Binding a nanobody to a STAS domain-containing protein

This site on a STAS domain-containing protein from Chelatococcus mixes aromatic and small nonpolar side chains with charged ones on a largely helical surface. A binder must cover the greasy parts without leaving buried charges short of partners. All structures and effects on binding described here are computed, not measured.

Target sequence: MTGLSLTETTPDATILDVDLSGVEMTRLSALYLAINTAKDVLAVHCATSSGAVEDLLGFEVERLSFMLAAVQEEATHRLPNDLTERRARADIIARWGLECGQWRWVADGVKAANAA

Starting nanobody, the first working design: QVQLVESGGGSVQAGGSLRLSCAASGNRFRFYYMGWFRQGPGKEREGVASISGVTGRTYYTDSVKGRFTISQDNAKNTIYLQMNSLKPEDTAMYFCAGSSRPPPMGLDPDDYNYWGRGTQVTVSS

The two are predicted to dock like this:
Amino acid sequence: MTGLSLTETTPDATILDVDLSGVEMTRLSALYLAINTAKDVLAVHCATSSGAVEDLLGFEVERLSFMLAAVQEEATHRLPNDLTERRARADIIARWGLECGQWRWVADGVKAANAA
Amino acid sequence: QVQLVESGGGSVQAGGSLRLSCAASGNRFRFYYMGWFRQGPGKEREGVASISGVTGRTYYTDSVKGRFTISQDNAKNTIYLQMNSLKPEDTAMYFCAGSSRPPPMGLDPDDYNYWGRGTQVTVSS
């Protein structure tokens, strides 16, 4: 019996089974935080593991990282409608930049928060 | 070890078409983004088109919009560039590139960390 088929849940098969285009910006921000928190927990355990456990945890960390990229792309693609959405979008962009160690992206988030 | 291999380059008369392909060999890891870049004689390398392996979203430089189409094979780390209505100005070495880091999507070559050797495209008037 094959327990889990990972090929049907890989990024190539449309990384998300859920269409993010209809998700409100503040809910995208909440989603980003939730996924990032889960990824960080798994990454800590991956770093102290070896063999098959390390491989499985590493795969899940990568998959969650792809989900974060999808959330960030959706937020960046949209124009915010009001101040609340502008701040939520900017938070995602800045957090993505900080998580990836990319200071240019953090600066982009700050600019997005200050722009109209 | 990841290697990007371009193919499909060549010589064509203005108004003609070419289709470039780029396959990642020895790589089971999917790139976040893949794209095509080009470098003409005496010029800096510039972005042409990119595609997200995450969402399928595409970006194009202004000079190729409506003429070039980037696409990808969802089952593999392979991308294509269909180049129609070619102009002498499109003459360049075309490079396939991939990003294993999750930058904001775009056409900045500094955001791509895997590069092919390039394939020459020559458009004669």

The first variant, S52M in CDR2, is predicted to impair binding. The binder's Ser52 hydrogen bonds to target Glu73, whereas the methionine variant has no reliable placement. Losing the hydroxyl, adding bulk, or both may be responsible.

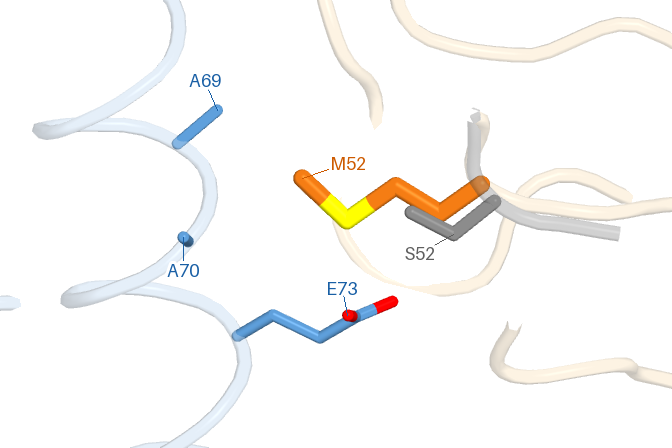
S52M, with the old side chain gray, the new one orange, and target Ala69, Ala70 and Glu73 blue. The close-ups each come from a single predicted structure, whose polar contacts are dashed; a bond that most other predictions lack is treated as absent in the text.

With R30S in CDR1, predicted binding is essentially unchanged. Arginine forms a salt bridge with target Asp12 and rests against Phe66; serine only grazes target Thr14 and Phe66 as the binder shifts. That salt bridge appears dispensable.

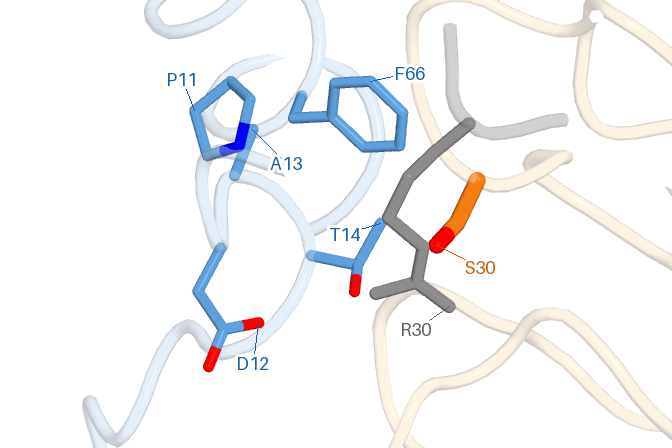
R30S near target Asp12, Thr14 and Phe66.

R101K in CDR3 has a neutral predicted effect. Arginine hardly reaches target Gln102, while lysine hydrogen bonds to the backbone of target Cys100 and contacts that residue and Trp105. Binder Val54 loses target Ala69, perhaps offsetting the gain.

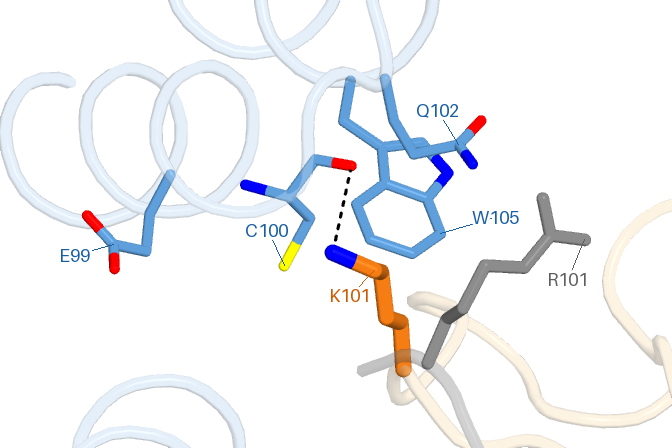
R101K near target Cys100, Gln102 and Trp105.

R101Y also leaves predicted binding about level. The ring merely brushes target Cys100 and Trp105, apparently burying too little surface to matter.

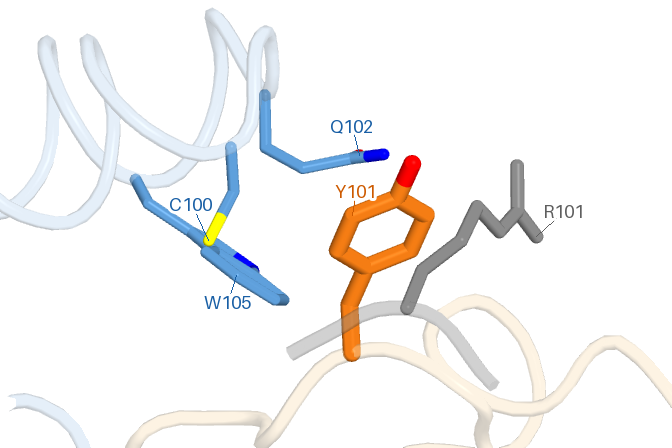
R101Y with target Cys100, Gln102 and Trp105.

Y32F/R57Y/P103R alters all three CDRs and makes little predicted difference. Binder Phe32 adds target Ser65 to its neighbors. Binder Tyr57 replaces a salt bridge to target Glu74 with a hydrogen bond, and Arg103 lies against target Trp105 as proline did. The binder shifts, but these positions largely keep their partners.

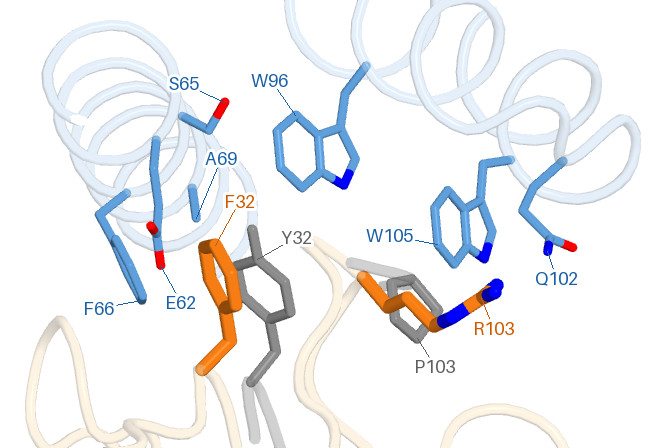
Y32F and P103R with target Ser65, Phe66, Ala69 and Trp105.

For G53R in CDR2, predicted binding stays about the same. Neither residue makes a persistent target contact, which may explain why the extra bulk is tolerated. The starting sequence remains the working design.

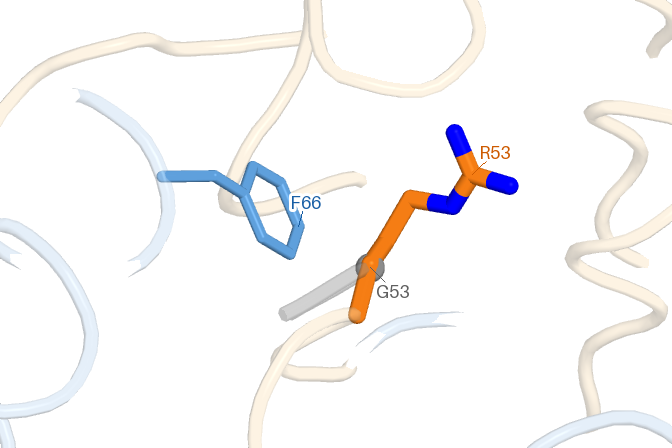
G53R with target Phe66.

F29V/V54L/P102I is predicted to improve binding greatly. In CDR2, the longer Leu54 reaches target Leu16, keeping Phe66 and Ala69 but losing Ala70. In CDR3, Ile102 retains proline's backbone hydrogen bond to target Trp96 and adds contacts with Phe66, Ala69 and Glu73. In CDR1, Val29 gives up phenylalanine's contact with target Glu62. The binder shifts, and its Tyr59 and Arg101 gain hydrogen bonds to target Thr76 and Gln102, respectively. Better coverage of the nonpolar patch is a plausible cause, though no mutation is isolated. This variant becomes the working design.

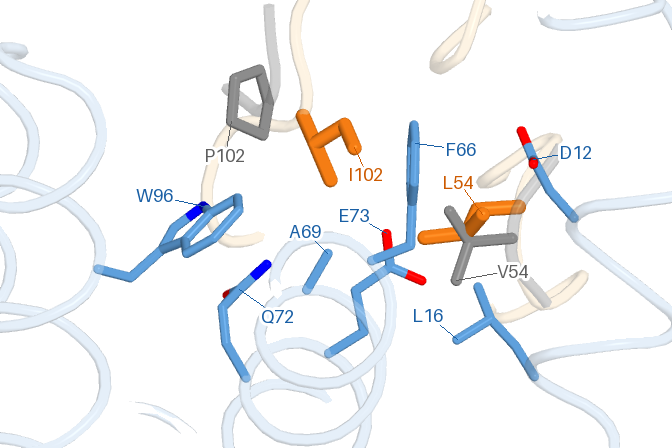
V54L and P102I with target Leu16, Phe66, Ala69, Glu73 and Trp96.

The predicted effect of T55Y/Y59T/P103V is strongly negative. In the working design's CDR2, Thr55 hydrogen bonds to target Glu73, and Tyr59 to target Thr76 and the Glu73 backbone; in CDR3, Pro103 meets target Trp105. The variant has no dependable bound arrangement. Crowding at position 55 and lost reach at 59 are both possible.

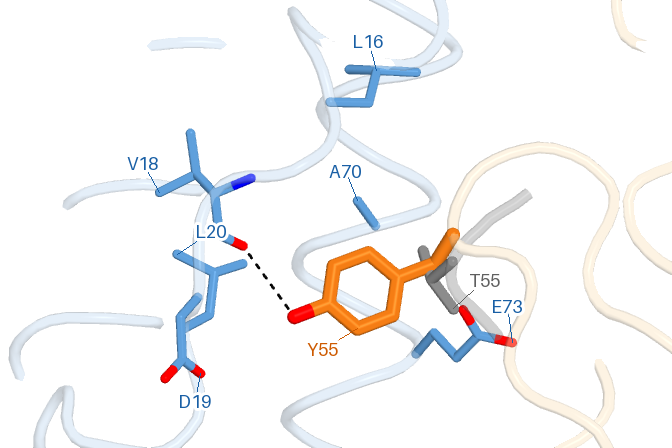
T55Y near target Leu16, Ala70 and Glu73.

D111W in CDR3 sharply reduces predicted binding. The binder's Asp111 makes a salt bridge with target Arg104 and a hydrogen bond to Trp105, and with tryptophan the binder cannot be placed with confidence. A bulky, neutral ring probably cannot stand in for a compact carboxylate serving both partners.

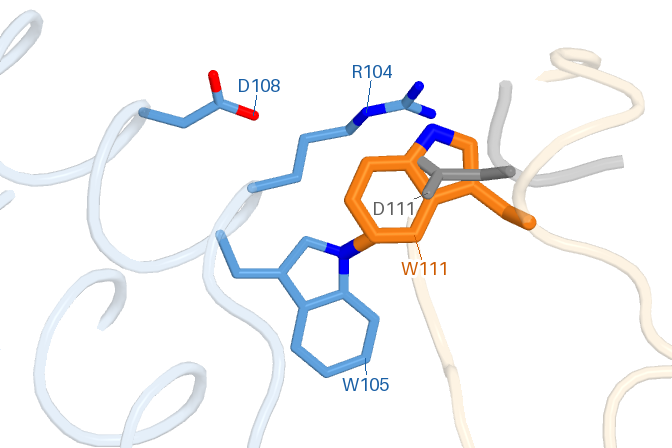
D111W beside target Arg104, Trp105 and Asp108.

Y32F, now alone, is predicted to improve binding. This CDR1 ring stays against target Phe66 and loses its contact with Leu6. The contacts do not explain the gain, although dropping a hydroxyl may make the ring cheaper to bury. The mutation joins the working design.

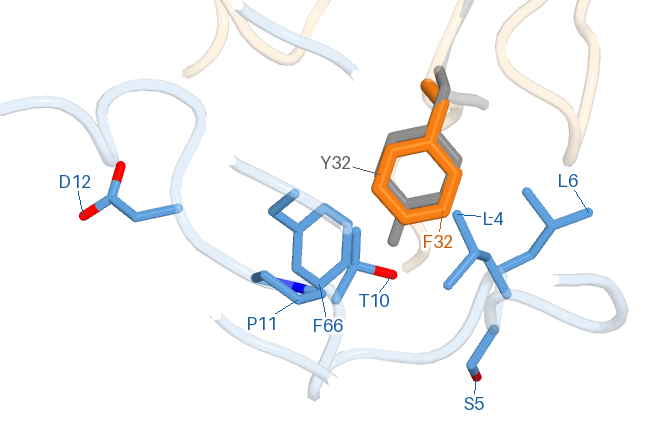
Y32F near target Leu6 and Phe66.

R57Y/I102P/M105F leaves predicted binding about where it was. Binder Tyr57 trades the salt bridge with target Glu74 for a hydrogen bond, and Pro102 loses target Phe66. In CDR3, Phe105 settles against target Thr76, Ile93 and Asp108, where methionine made only glancing contact. Binder Tyr33 and Tyr59 lose hydrogen bonds, so gains and losses may cancel. The variant is not kept.

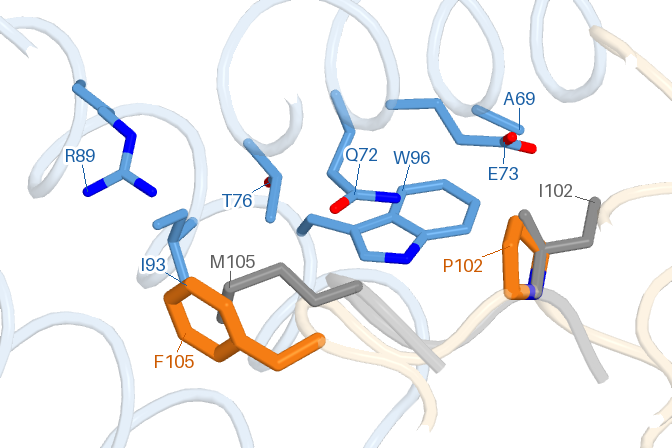
I102P and M105F with target Ala69, Thr76, Ile93 and Trp96.

For Y33F/R57Y/D108E, the predicted effect is positive. In CDR1, Phe33 still touches target Glu73 but cannot hydrogen bond to it; binder Tyr59 now does, giving up its earlier hydrogen bonds. Binder Tyr57 lies across target Glu73, Glu74 and His77 and hydrogen bonds to Glu74. In CDR3, Glu108 contacts target Arg104 without aspartate's salt bridge. The shifted fit seems to outweigh the lost charge pairs, but credit belongs to the set, and all three enter the working design.

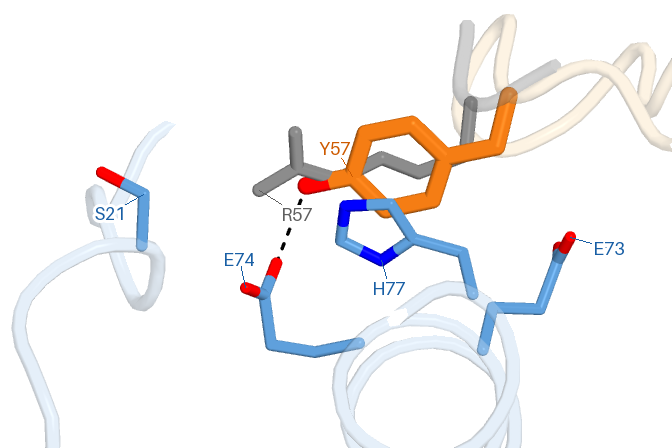
R57Y beside target Glu73, Glu74 and His77.

P104G/D110N/D111F, all in CDR3, is predicted to impair binding severely. Beforehand, binder Pro104 sits against target Ile93 and Trp105, while Asp110 and Asp111 both pair with target Arg104. Afterward, no convincing complex emerges. Removing both charges is a likely cause, and glycine may also loosen the loop.

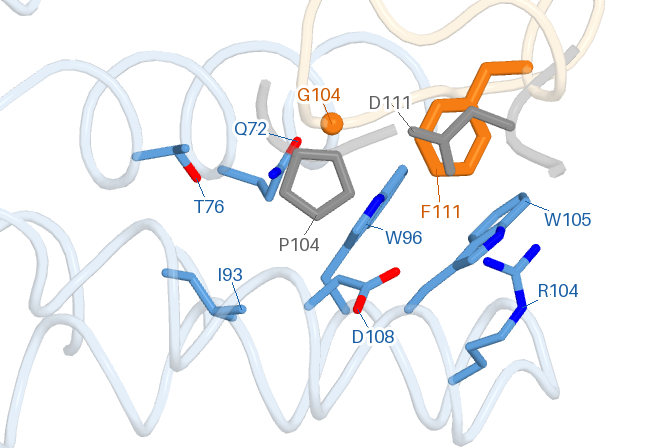
P104G and D111F with target Ile93, Arg104 and Trp105.

With F32P/F33Y/D111L, predicted binding is much reduced. Binder Pro32 still meets target Phe66, and Tyr33 regains its hydrogen bond to target Glu73, but Leu111 loses the links to target Arg104 and Trp105. This agrees with a need for Asp111, though proline could also distort CDR1.

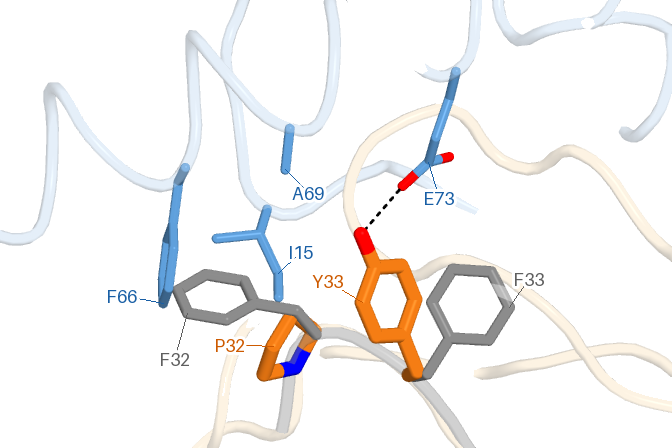
F32P and F33Y with target Ile15, Phe66 and Glu73, the old binder superimposed on the new pose.

R28L/S52G/E108I has a strongly negative predicted effect. In the working design, Arg28 of CDR1 has no lasting target contact, Ser52 hydrogen bonds to target Glu73, and Glu108 leans on target Arg104. The variant's placement is uncertain. As with S52M, the missing hydroxyl is a suspect, but the other mutations may contribute.

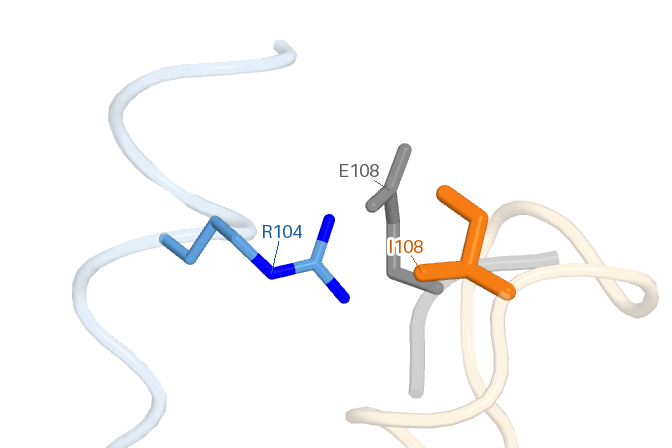
E108I beside target Arg104.

L54V/I102P/E108D restores three starting residues, and predicted binding falls steeply. Binder Val54 keeps target Ala70 but loses Leu16 and Ala69. Binder Pro102 loses target Phe66, and Asp108 scarcely reaches target Arg104. Since I102P was tolerated in different company, the cause may be the combined loss of nonpolar coverage.

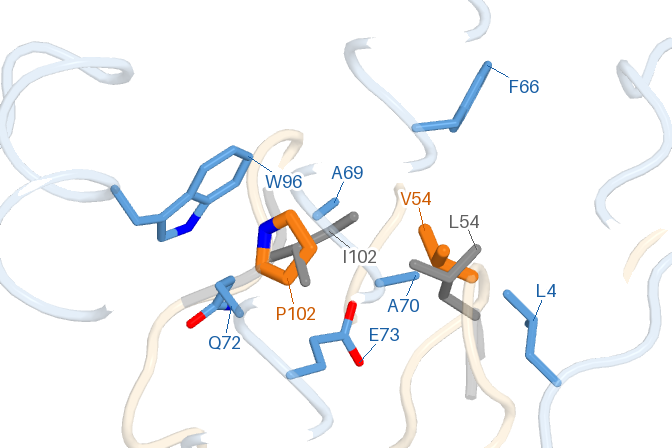
I102P and L54V with target Phe66, Ala69, Ala70 and Trp96.

V29Y/F33Y/R101H is predicted to impair binding. Binder Tyr29 only skims target Glu8, and Tyr33 touches target Glu73 without recovering a hydrogen bond. Binder His101 keeps target Trp105 but loses arginine's hydrogen bond to Gln102. As the binder shifts, its Tyr59 loses the hydrogen bond to target Glu73 and its Asp110 the salt bridge to target Arg104. Together these polar losses may account for the decline.

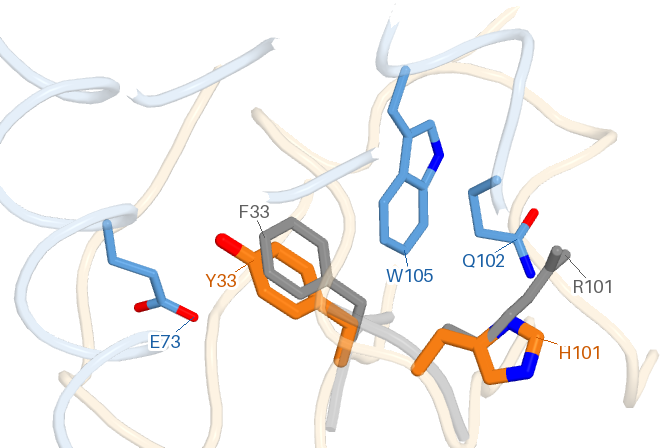
R101H and F33Y with target Glu73, Gln102 and Trp105.

The best design is therefore the working design carrying F29V/Y32F/Y33F/V54L/R57Y/P102I/D108E. Its interface is modelled with confidence, and its predicted binding is far better than that of the start.

Final sequence: QVQLVESGGGSVQAGGSLRLSCAASGNRVRFFFMGWFRQGPGKEREGVASISGLTGYTYYTDSVKGRFTISQDNAKNTIYLQMNSLKPEDTAMYFCAGSSRIPPMGLEPDDYNYWGRGTQVTVSS

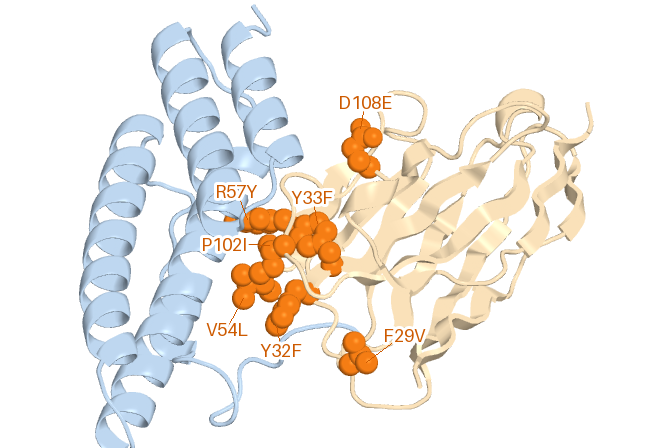
The final complex, with the target pale blue, the binder pale orange, and side chains that differ from the start as orange spheres.

The predictions favor a binder that covers the target's Leu16, Phe66, Ala69 and Ala70 with nonpolar side chains, here Phe32, Leu54 and Ile102. Around target Glu73, Glu74 and His77, they favor small hydroxyl donors at binder positions 52 and 55 and tyrosines at 57 and 59, with Phe33 alongside. In CDR3, they favor Pro103 and Pro104 against target Trp105, and acidic residues facing target Arg104, especially Asp111, supported by Asp110. Several of these preferences rest on grouped mutations; those for Phe32, Ser52 and Asp111 have support from single ones.

Binder positions 30, 53 and 101 tolerate the substitutions tried in the starting design, although Arg101 later gains a hydrogen bond that may be worth keeping. The changes to avoid, by these predictions, are replacing Ser52, putting a hydrophobic residue at 111, and trimming back the nonpolar contacts at 54 and 102 together.